The target is the toxin YafO from Enterobacterales: MKALWNSDSYDKFLLPVFKVKPLWETSLLNDFISYKSSQFGTIPAIFGKDDVYTEPNSIVSSRLYHIHLMTGESDRKGKNKQNWTSNSALVYTKHIKADDVYSLLAIFPTNAHSFARNNVIMKELASYANKFHKNPNP

The starting antibody Fv, with each chain numbered sequentially: VH: QITLKESGPTLVKPTQTLTLTCTFSGFSRPFSEIAASWIRQPPGKALEWLASILFKNFKAYNPSLKSRLTVTKDTSKNQVVLTMTNMDPVDTATYYCAREFVPTFDYWGQGTLVTVSS VL: DIQMTQSPSSLSTSVGDRVTITCRASQDISGFLAWYQQKPGKAPKLLIYDATSLESGVASRFSGSGSGTDFTFTISSLQPEDVATYFCQQQSGNPYTFGQGTKLEIK

In silico complex, binder last:
Amino acid sequence: MKALWNSDSYDKFLLPVFKVKPLWETSLLNDFISYKSSQFGTIPAIFGKDDVYTEPNSIVSSRLYHIHLMTGESDRKGKNKQNWTSNSALVYTKHIKADDVYSLLAIFPTNAHSFARNNVIMKELASYANKFHKNPNP
Amino acid sequence: QITLKESGPTLVKPTQTLTLTCTFSGFSRPFSEIAASWIRQPPGKALEWLASILFKNFKAYNPSLKSRLTVTKDTSKNQVVLTMTNMDPVDTATYYCAREFVPTFDYWGQGTLVTVSS
Amino acid sequence: DIQMTQSPSSLSTSVGDRVTITCRASQDISGFLAWYQQKPGKAPKLLIYDATSLESGVASRFSGSGSGTDFTFTISSLQPEDVATYFCQQQSGNPYTFGQGTKLEIK
């Protein structure tokens, strides 16, 4: 099990968030590792719905996922965290060839739905994911 | 070494339905995880992407041909199947299957020429 | 559809020469471009992905550059085995589209 902040996307899509929330660089990474290592046995309090981006088709090919971050205003329906939504997201991908290797690409601290509809931003993240997938030794 | 091979008819009459099969071998990961595409090349012309079957079986089709195309995957036979309805002489082309890896086509079959003629 | 226009349509040059082929997209595709080589009677072979990245096992004399709408493919020193048609392909929009090809020959 291995997870890292993506070095190509870091300056544009991660560093600005970490300047405002510096503890997140360590805490979100540790939470993500705990979450994926437990195979849903341990879901950190900050994580909600975890799902794949389904459109457009070019984004589907890059296998981008998002986890809703349960900060500020959020919608907690019942006890199943897969129903918990927010307008904040952690964007990541899982390596196609290597087992349990992840790259964490971006944090949308607000307006996650608007960013998901922004083709320029999403294509840029997809290009970083594609490079990660092509690396045979991530 | 992954290899792809197209199979199907080489001659089709106008209005008939074309069915092409791409058979994969030599892959190291489960076939259910393989993404594949169909691309054609009319004689002397540019390549034209037709359809893809992608991650989690998402499908994508060339919008200009979408009503005529169906792509499916048969994991028990390691096959991807393209169906194209209402064939016309302008559809005469070499048809390729390719593995789509991070929306590029890194492995291709040898291609099969399909002629549409009375 | 995003139109991909290649230049030149054909090129005849000598072994050892530098070869440059250009590809222009009708709209911004960022770096979502691949280059393929196709020899007669054969399927295309991927050379360059993401505009600038060399595919594994491809000779280092091949390179790509550009972003946005204008892209360049270069062979630094032409070899006899490089006689082929070269295509660009964009992967930014649906449908994926290919350039019309550049036929490269040796004098």
């Amino acid at each position: 099990m291995k997870a890292l902040w993506n070095s190509d996307s870091y300056d544009k899509f991660l560093l600005p968030v970490f300047k405002v929330k510096p503890l997140w660089e360590t805490s979100l990474l540790n939470d993500f590792i705990s979450y994926k290592s437990s195979q849903f046995g341990t879901i950190p309090a900050i994580f909600g719905k975890d799902d794949v981006y389904t459109e457009p088709n070019s984004i589907v090919s890059s296998r981008l996922y998002h986890i809703h971050l349960m900060t500020g205003e959020s919608d907690r329906k019942g006890k199943n965290k897969q129903n918990w939504t927010s307008n904040s997201a952690l964007v990541y991908t899982k390596h196609i060839k290597a087992d349990d290797v992840y790259s964490l690409l971006a944090i949308f601290p607000t307006n996650a739905h608007s960013f998901a509809r922004n083709n320029v931003i999403m294509k840029e993240l997809a290009s970083y994911a594609n490079k990660f997938h092509k690396n045979p030794n991530p | 070494q992954i290899t792809l091979k197209e199979s199907g008819p080489t001659l089709v009459k106008p209005t008939q339905t074309l069915t092409l099969t791409c058979t994969f071998s030599g892959f190291s990961r489960p076939f259910s995880e393989i993404a594949a595409s169909w691309i054609r090349q009319p004689p002397g012309k540019a390549l034209e992407w037709l359809a893809s079957i992608l991650f989690k079986n998402f499908k994508a089709y060339n919008p200009s041909l979408k009503s005529r195309l169906t792509v499916t995957k048969d994991t028990s036979k390691n096959q991807v199947v393209l169906t194209m309805t209402n064939m016309d002489p302008v559809d005469t082309a070499t048809y390729y299957c390719a593995r789509e890896f991070v929306p590029t086509f890194d492995y291709w079959g040898q291609g099969t020429l399909v002629t549409v003629s009375s | 559809d995003i139109q991909m226009t290649q230049s030149p349509s054909s090129l005849s040059t000598s072994v050892g020469d530098r070869v440059t082929i250009t590809c222009r997209a009708s709209q911004d595709i960022s770096g979502f471009l691949a280059w393929y080589q196709q020899k007669p009677g054969k399927a295309p072979k991927l050379l360059i992905y993401d505009a600038t990245s060399l595919e594994s096992g491809v000779a280092s004399r091949f390179s790509g550059s550009g972003s946005g709408t204008d892209f360049t493919f270069t062979i630094s020193s032409l070899q006899p085995e490089d006689v082929a048609t070269y295509f660009c392909q964009q992967q930014s929009g649906n449908p994926y589209t290919f350039g019309q090809g550049t036929k490269l020959e040796i004098k």

All structures and outcomes here were computed by prediction, and none was measured in an experiment.

## Variant 1: H:F55D and L:N94K

With H:F55D in CDR-H2 and L:N94K in CDR-L3, predicted binding deteriorated sharply. (H: and L: mark the heavy and light chains, and unprefixed residues are YafO's.) H:Phe55 had rested against Val52, Arg63 and Tyr65, while L:Asn94 only grazed Asn57. The variant could not be placed reliably, so its contacts were unknown. Trading a well-packed ring for a small charge seemed the likelier cause, though neither swap was tested alone. The starting design remained the current lead.

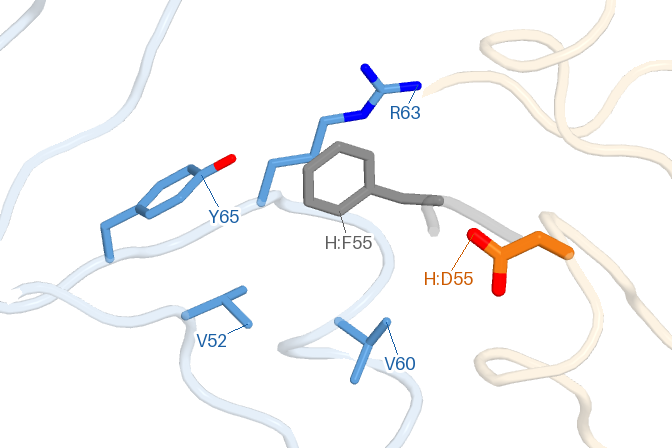
H:F55D overlaid on the earlier pose near Val52, Val60, Arg63 and Tyr65, with the old side chain gray, the new one orange and target residues blue. In every panel, a dashed line is a polar contact in that particular model; the description keeps to bonds found in a majority of the models.

## Variant 2: H:A35D

The CDR-H1 swap H:A35D was expected to strengthen the complex greatly. The alanine had made no consistent contact, whereas H:Asp35 formed a salt bridge with Arg63 in a target loop, probably the main source of the gain. H:Phe55 also shifted from Tyr65 to Val60, and Ser58 picked up packing from L:Tyr96 and a backbone hydrogen bond from L:Ser92. This variant became the current lead.

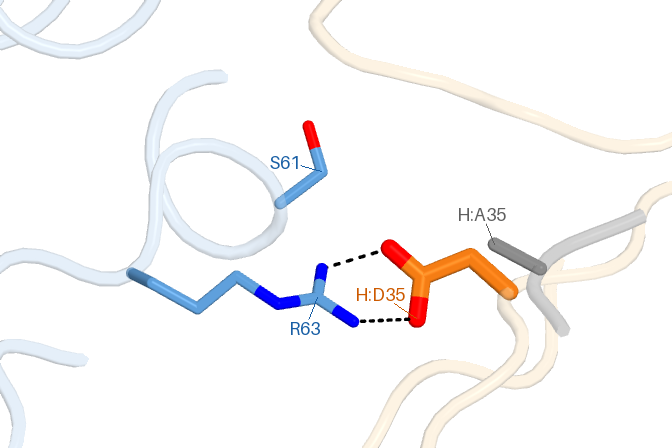
H:A35D beside target Ser61 and Arg63.

## Variant 3: L:S92Y

Bearing L:S92Y in CDR-L3, the antibody was predicted to bind more strongly. The backbone hydrogen bonds to Ser58 and Lys123 survived, while the serine's side-chain bond to Lys123 gave way to packing by the tyrosine. A ring presumably suited the long aliphatic stem of this helical lysine. Elsewhere, L:Gln91 gained a backbone hydrogen bond to Lys123 and H:Leu54 met Ser61, although L:Glu55 lost its salt bridge with Lys134. The swap was carried forward.

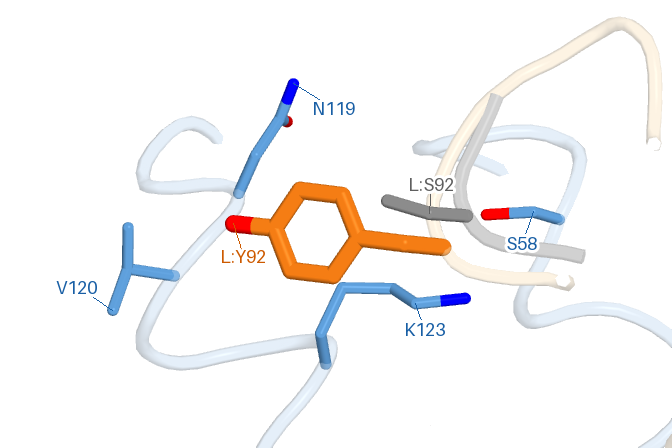
L:S92Y among target Ser58, Asn119, Val120 and Lys123.

## Variant 4: H:T104I

With H:T104I in CDR-H3, the modelled interaction lost a great deal of strength against the current lead. Threonine and isoleucine both merely brushed Lys134, and the only loss was the backbone hydrogen bond from L:Gln91 to Lys123. The contacts did not explain so large a drop. The threonine stayed.

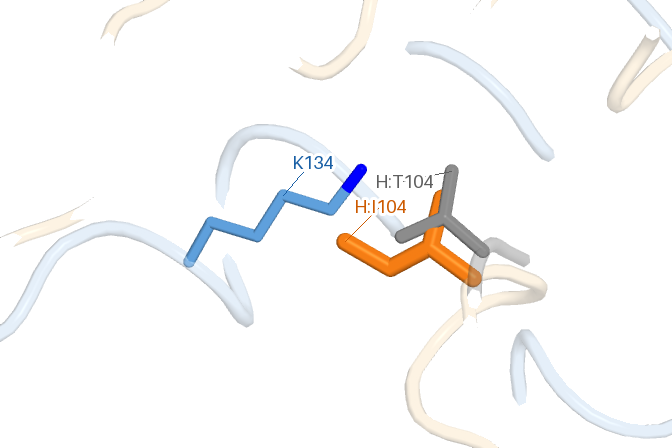
H:T104I next to target Lys134.

## Variant 5: H:V102Y and L:Y92E

For the variant pairing H:V102Y in CDR-H3 with L:Y92E in CDR-L3, computed binding fell steeply. H:Val102 had nestled against Asn130, His133 and Lys134. The tyrosine kept Asn130 but otherwise lay against Ser58, Ile59, Ser61, Ser62 and Ala126, with backbone hydrogen bonds to Ser61 and Asn130. L:Glu92 still leaned on Lys123 but lost its backbone bond there.

Although the L:Glu55 salt bridge returned, H:Leu54 left Ser61, H:Lys56 left Tyr65 and H:Phe101 left Lys97. The bulky tyrosine may have made its contacts at their expense, but the glutamate could also have been responsible. Neither swap was kept.

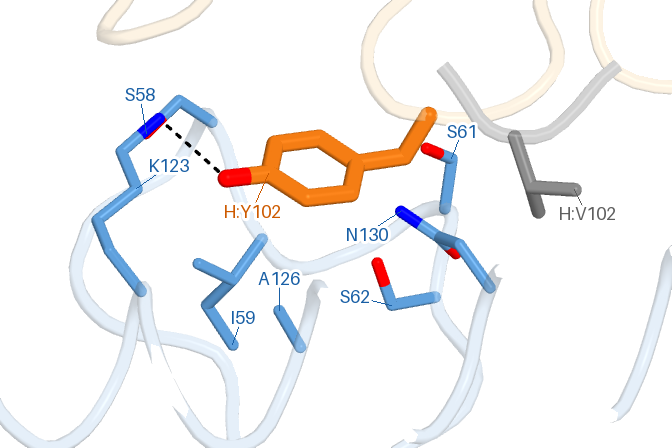
H:V102Y with target Ser58, Ile59, Ser61, Ser62, Ala126 and Asn130.

## Variant 6: H:D35F

H:D35F in CDR-H1 was expected to weaken the complex severely. It removed the carboxylate paired with Arg63, and no trustworthy bound arrangement emerged. The lost charge was a plausible cause, perhaps compounded by the ring's bulk. The current lead kept its aspartate.

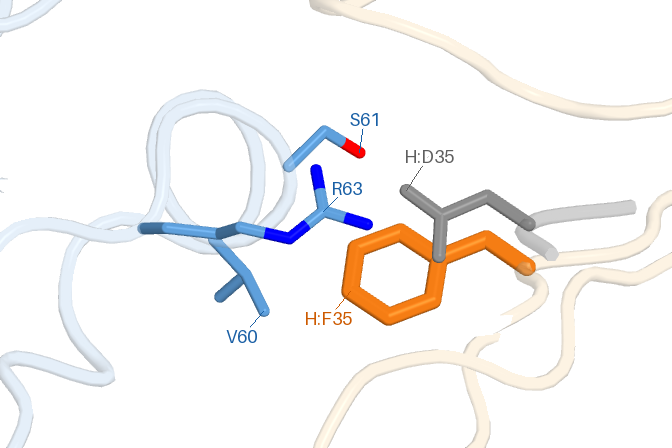
H:D35F near target Val60, Ser61 and Arg63.

## Variant 7: H:D35E and L:Y92D

Carrying H:D35E in CDR-H1 and L:Y92D in CDR-L3, the antibody was predicted to bind far less strongly. H:Glu35 preserved the charge, yet lay against Ser61 instead of pairing with Arg63. L:Asp92 retained the tyrosine's contacts and added a salt bridge to Lys123. Meanwhile H:Leu54 lost Ser61, H:Phe55 lost Val60 and L:Gln91 lost its bond to Lys123. Glutamate may simply have been too long for the Arg63 pairing, though the second swap clouded that reading. Both were dropped.

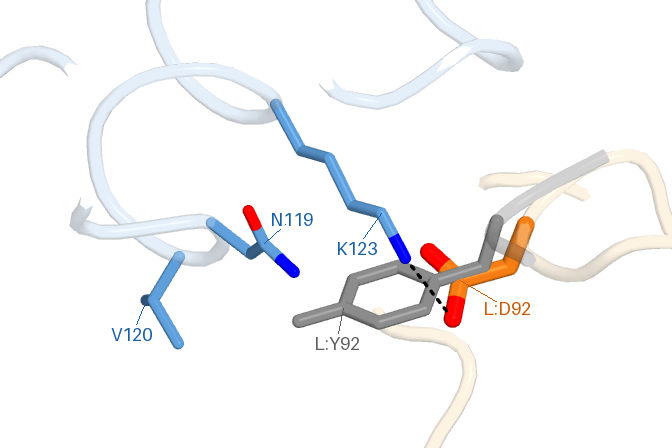
L:Y92D beside target Asn119, Val120 and Lys123.

## Variant 8: H:F58N

The modelled interaction of the CDR-H2 variant H:F58N was much weaker than that of the current lead. H:Phe58 had covered Val52, Thr54 and Val60, whereas asparagine reached only Thr54. Packing was also lost between H:Phe55 and Val60, H:Leu54 and Ser61, and H:Arg29 and Lys97, though L:Glu55 regained Lys134. This largely hydrophobic patch apparently needed a broad nonpolar face, and the phenylalanine was retained.

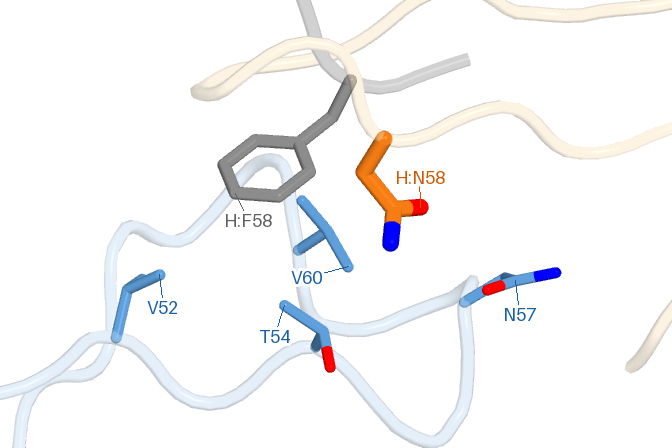
H:F58N with target Val52, Thr54, Asn57 and Val60.

## Variant 9: H:T104D and L:G93D

With H:T104D in CDR-H3 and L:G93D in CDR-L3, predicted binding improved. Where the threonine had only skimmed Lys134, H:Asp104 formed a salt bridge with it. L:Asp93, like the glycine, hardly engaged Ser58, but neighbouring L:Asn94 gained a hydrogen bond to Asn57. Either new interaction could have helped, so the credit belonged to the pair. Both swaps entered the current lead.

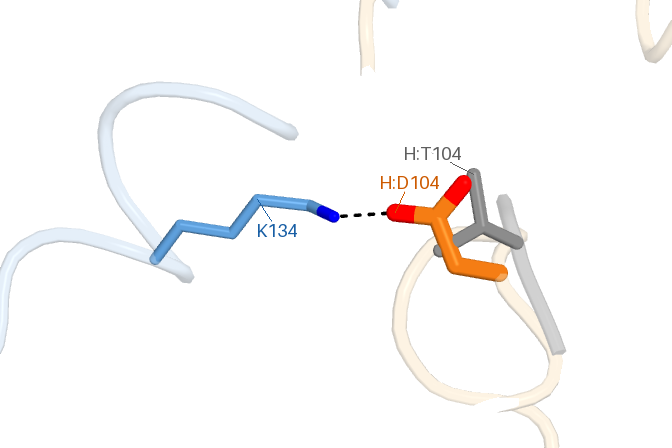
H:T104D next to target Lys134.

## Variant 10: H:D104W and L:Y96H

Together, H:D104W in CDR-H3 and L:Y96H in CDR-L3 were expected to leave the complex about as strong as before. Tryptophan gave up the salt bridge and only grazed Lys134, histidine lost the tyrosine's faint contact with Ser58, and H:Phe101 slipped off His133. However, Lys134 found a salt bridge with L:Asp50 and a backbone hydrogen bond with H:Val102, while L:Gln91 bonded to the backbone of Ser58. These gains may have offset the losses. The current lead was unchanged.

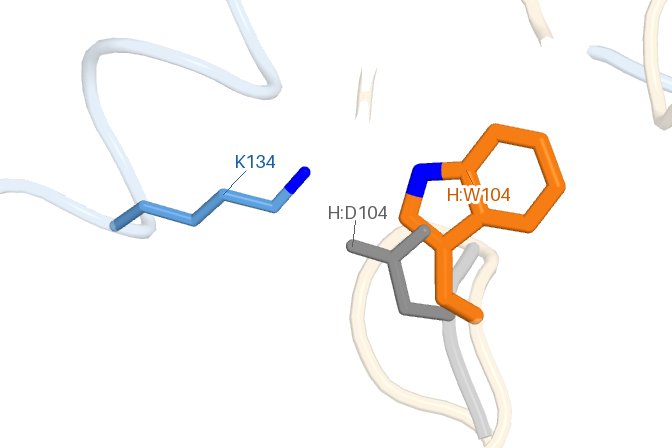
H:D104W beside target Lys134.

## Variant 11: H:D35Q

Bearing H:D35Q in CDR-H1, the antibody was computed to bind much less strongly. Like glutamate earlier, glutamine settled against Ser61, and the Arg63 salt bridge disappeared. CDR-H2 contacts shifted too: H:Phe55 traded Val60 for Tyr65, H:Phe58 traded Val52 for Asn57, and H:Leu54 left Ser61. This single swap supported the idea that aspartate both paired with Arg63 and helped seat the nearby hydrophobic residues. It was not carried forward.

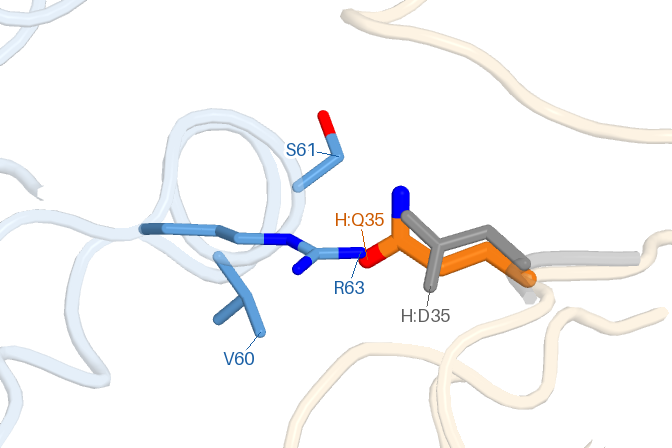
H:D35Q near target Val60, Ser61 and Arg63.

## Variant 12: H:F58T and H:P103A

With H:F58T in CDR-H2 and H:P103A in CDR-H3, the predicted interaction fell far below that of the current lead. Threonine held Val60 but lost Val52 and Thr54. H:Ala103 made a backbone hydrogen bond to Ser61, which the proline had scarcely met. Around them, H:Leu54 lost Ser61, H:Phe55 lost Val60, H:Lys56 moved from Tyr65 to Val52, and H:Ala60 settled against Asn57. The resemblance to H:F58N pointed to the missing ring, although losing the rigid proline may have contributed. Neither swap was kept.

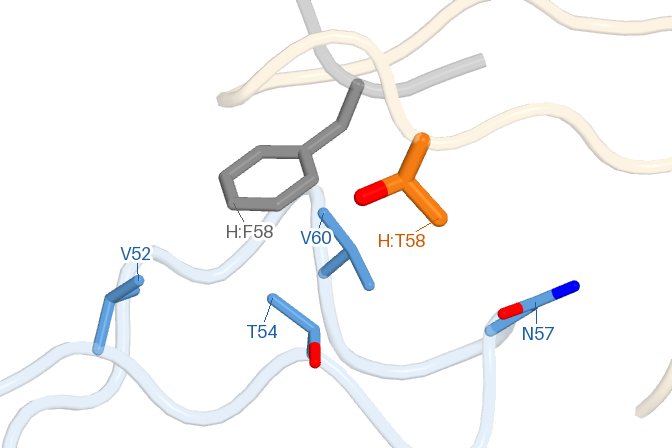
H:F58T with target Val52, Thr54, Asn57 and Val60.

## Variant 13: H:R29Q

For the CDR-H1 variant H:R29Q, predicted binding was essentially unchanged. The arginine had lain against Ile96 and hydrogen bonded to its backbone, but also sat close to the positive Arg63. Glutamine made only glancing contact with Ile96 and Lys97. Relief of repulsion may have balanced the lost contacts. The current lead kept the arginine.

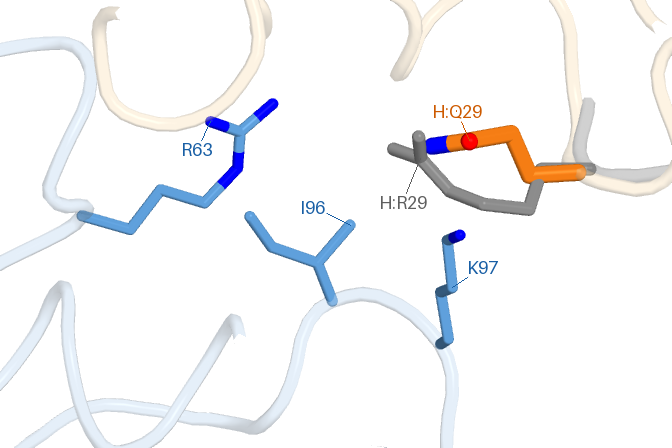
H:R29Q near target Arg63, Ile96 and Lys97.

## Variant 14: H:A60P and H:P103L

H:A60P in CDR-H2 and H:P103L in CDR-H3 were expected to make little difference to the complex. H:Pro60 lost the alanine's slight contact with Asn57, and H:Leu103 brushed Ser58 and Ser61 where proline had brushed Ser61 and Asn130. L:Glu55 regained its salt bridge to Lys134, while L:Asn94 lost its hydrogen bond to Asn57. Both positions looked peripheral, and the swaps were not adopted.

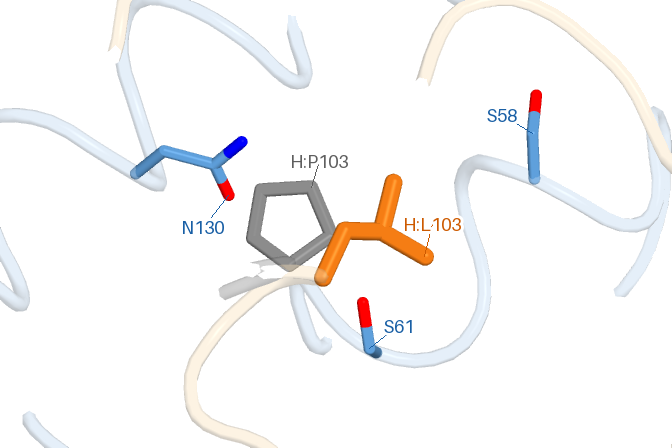
H:P103L beside target Ser58, Ser61 and Asn130.

## The final design

The best design was variant 9, which carried H:A35D, H:T104D, L:S92Y and L:G93D and was predicted to bind far better than the start.

Its sequence: VH: QITLKESGPTLVKPTQTLTLTCTFSGFSRPFSEIDASWIRQPPGKALEWLASILFKNFKAYNPSLKSRLTVTKDTSKNQVVLTMTNMDPVDTATYYCAREFVPDFDYWGQGTLVTVSS VL: DIQMTQSPSSLSTSVGDRVTITCRASQDISGFLAWYQQKPGKAPKLLIYDATSLESGVASRFSGSGSGTDFTFTISSLQPEDVATYFCQQQYDNPYTFGQGTKLEIK

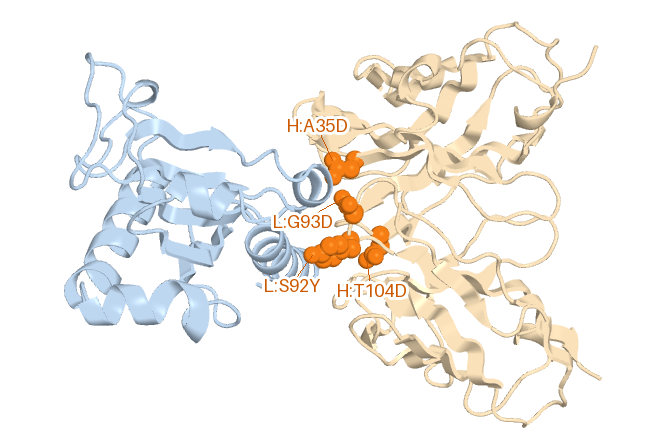
The final complex, with YafO pale blue, the antibody pale orange and the side chains that differ from the start as orange spheres.

## What YafO wants from a binder

Above all, the predictions favored H:Asp35 opposite Arg63, together with the aromatic rings of H:Phe55 and H:Phe58 over the patch around Val52 and Val60. They also favored L:Tyr92 along Lys123. H:Phe101 and the compact H:Val102 covered the helix around His133 and Lys134, though neither was tested alone. H:Asp104 and L:Asp93 helped as a pair, but a variant in which another acid partnered Lys134 did about as well. H:Arg29, H:Ala60 and H:Pro103 appeared more forgiving.

The predictions argued against longer or uncharged replacements for H:Asp35, small polar residues in place of the CDR-H2 rings, and isoleucine at H:104. Tyrosine at H:102 and acids at L:92 also fared badly, though only in double swaps. Overall, they favored a precisely placed negative charge beside intact hydrophobic packing, and extra contacts elsewhere did not make up for losing either.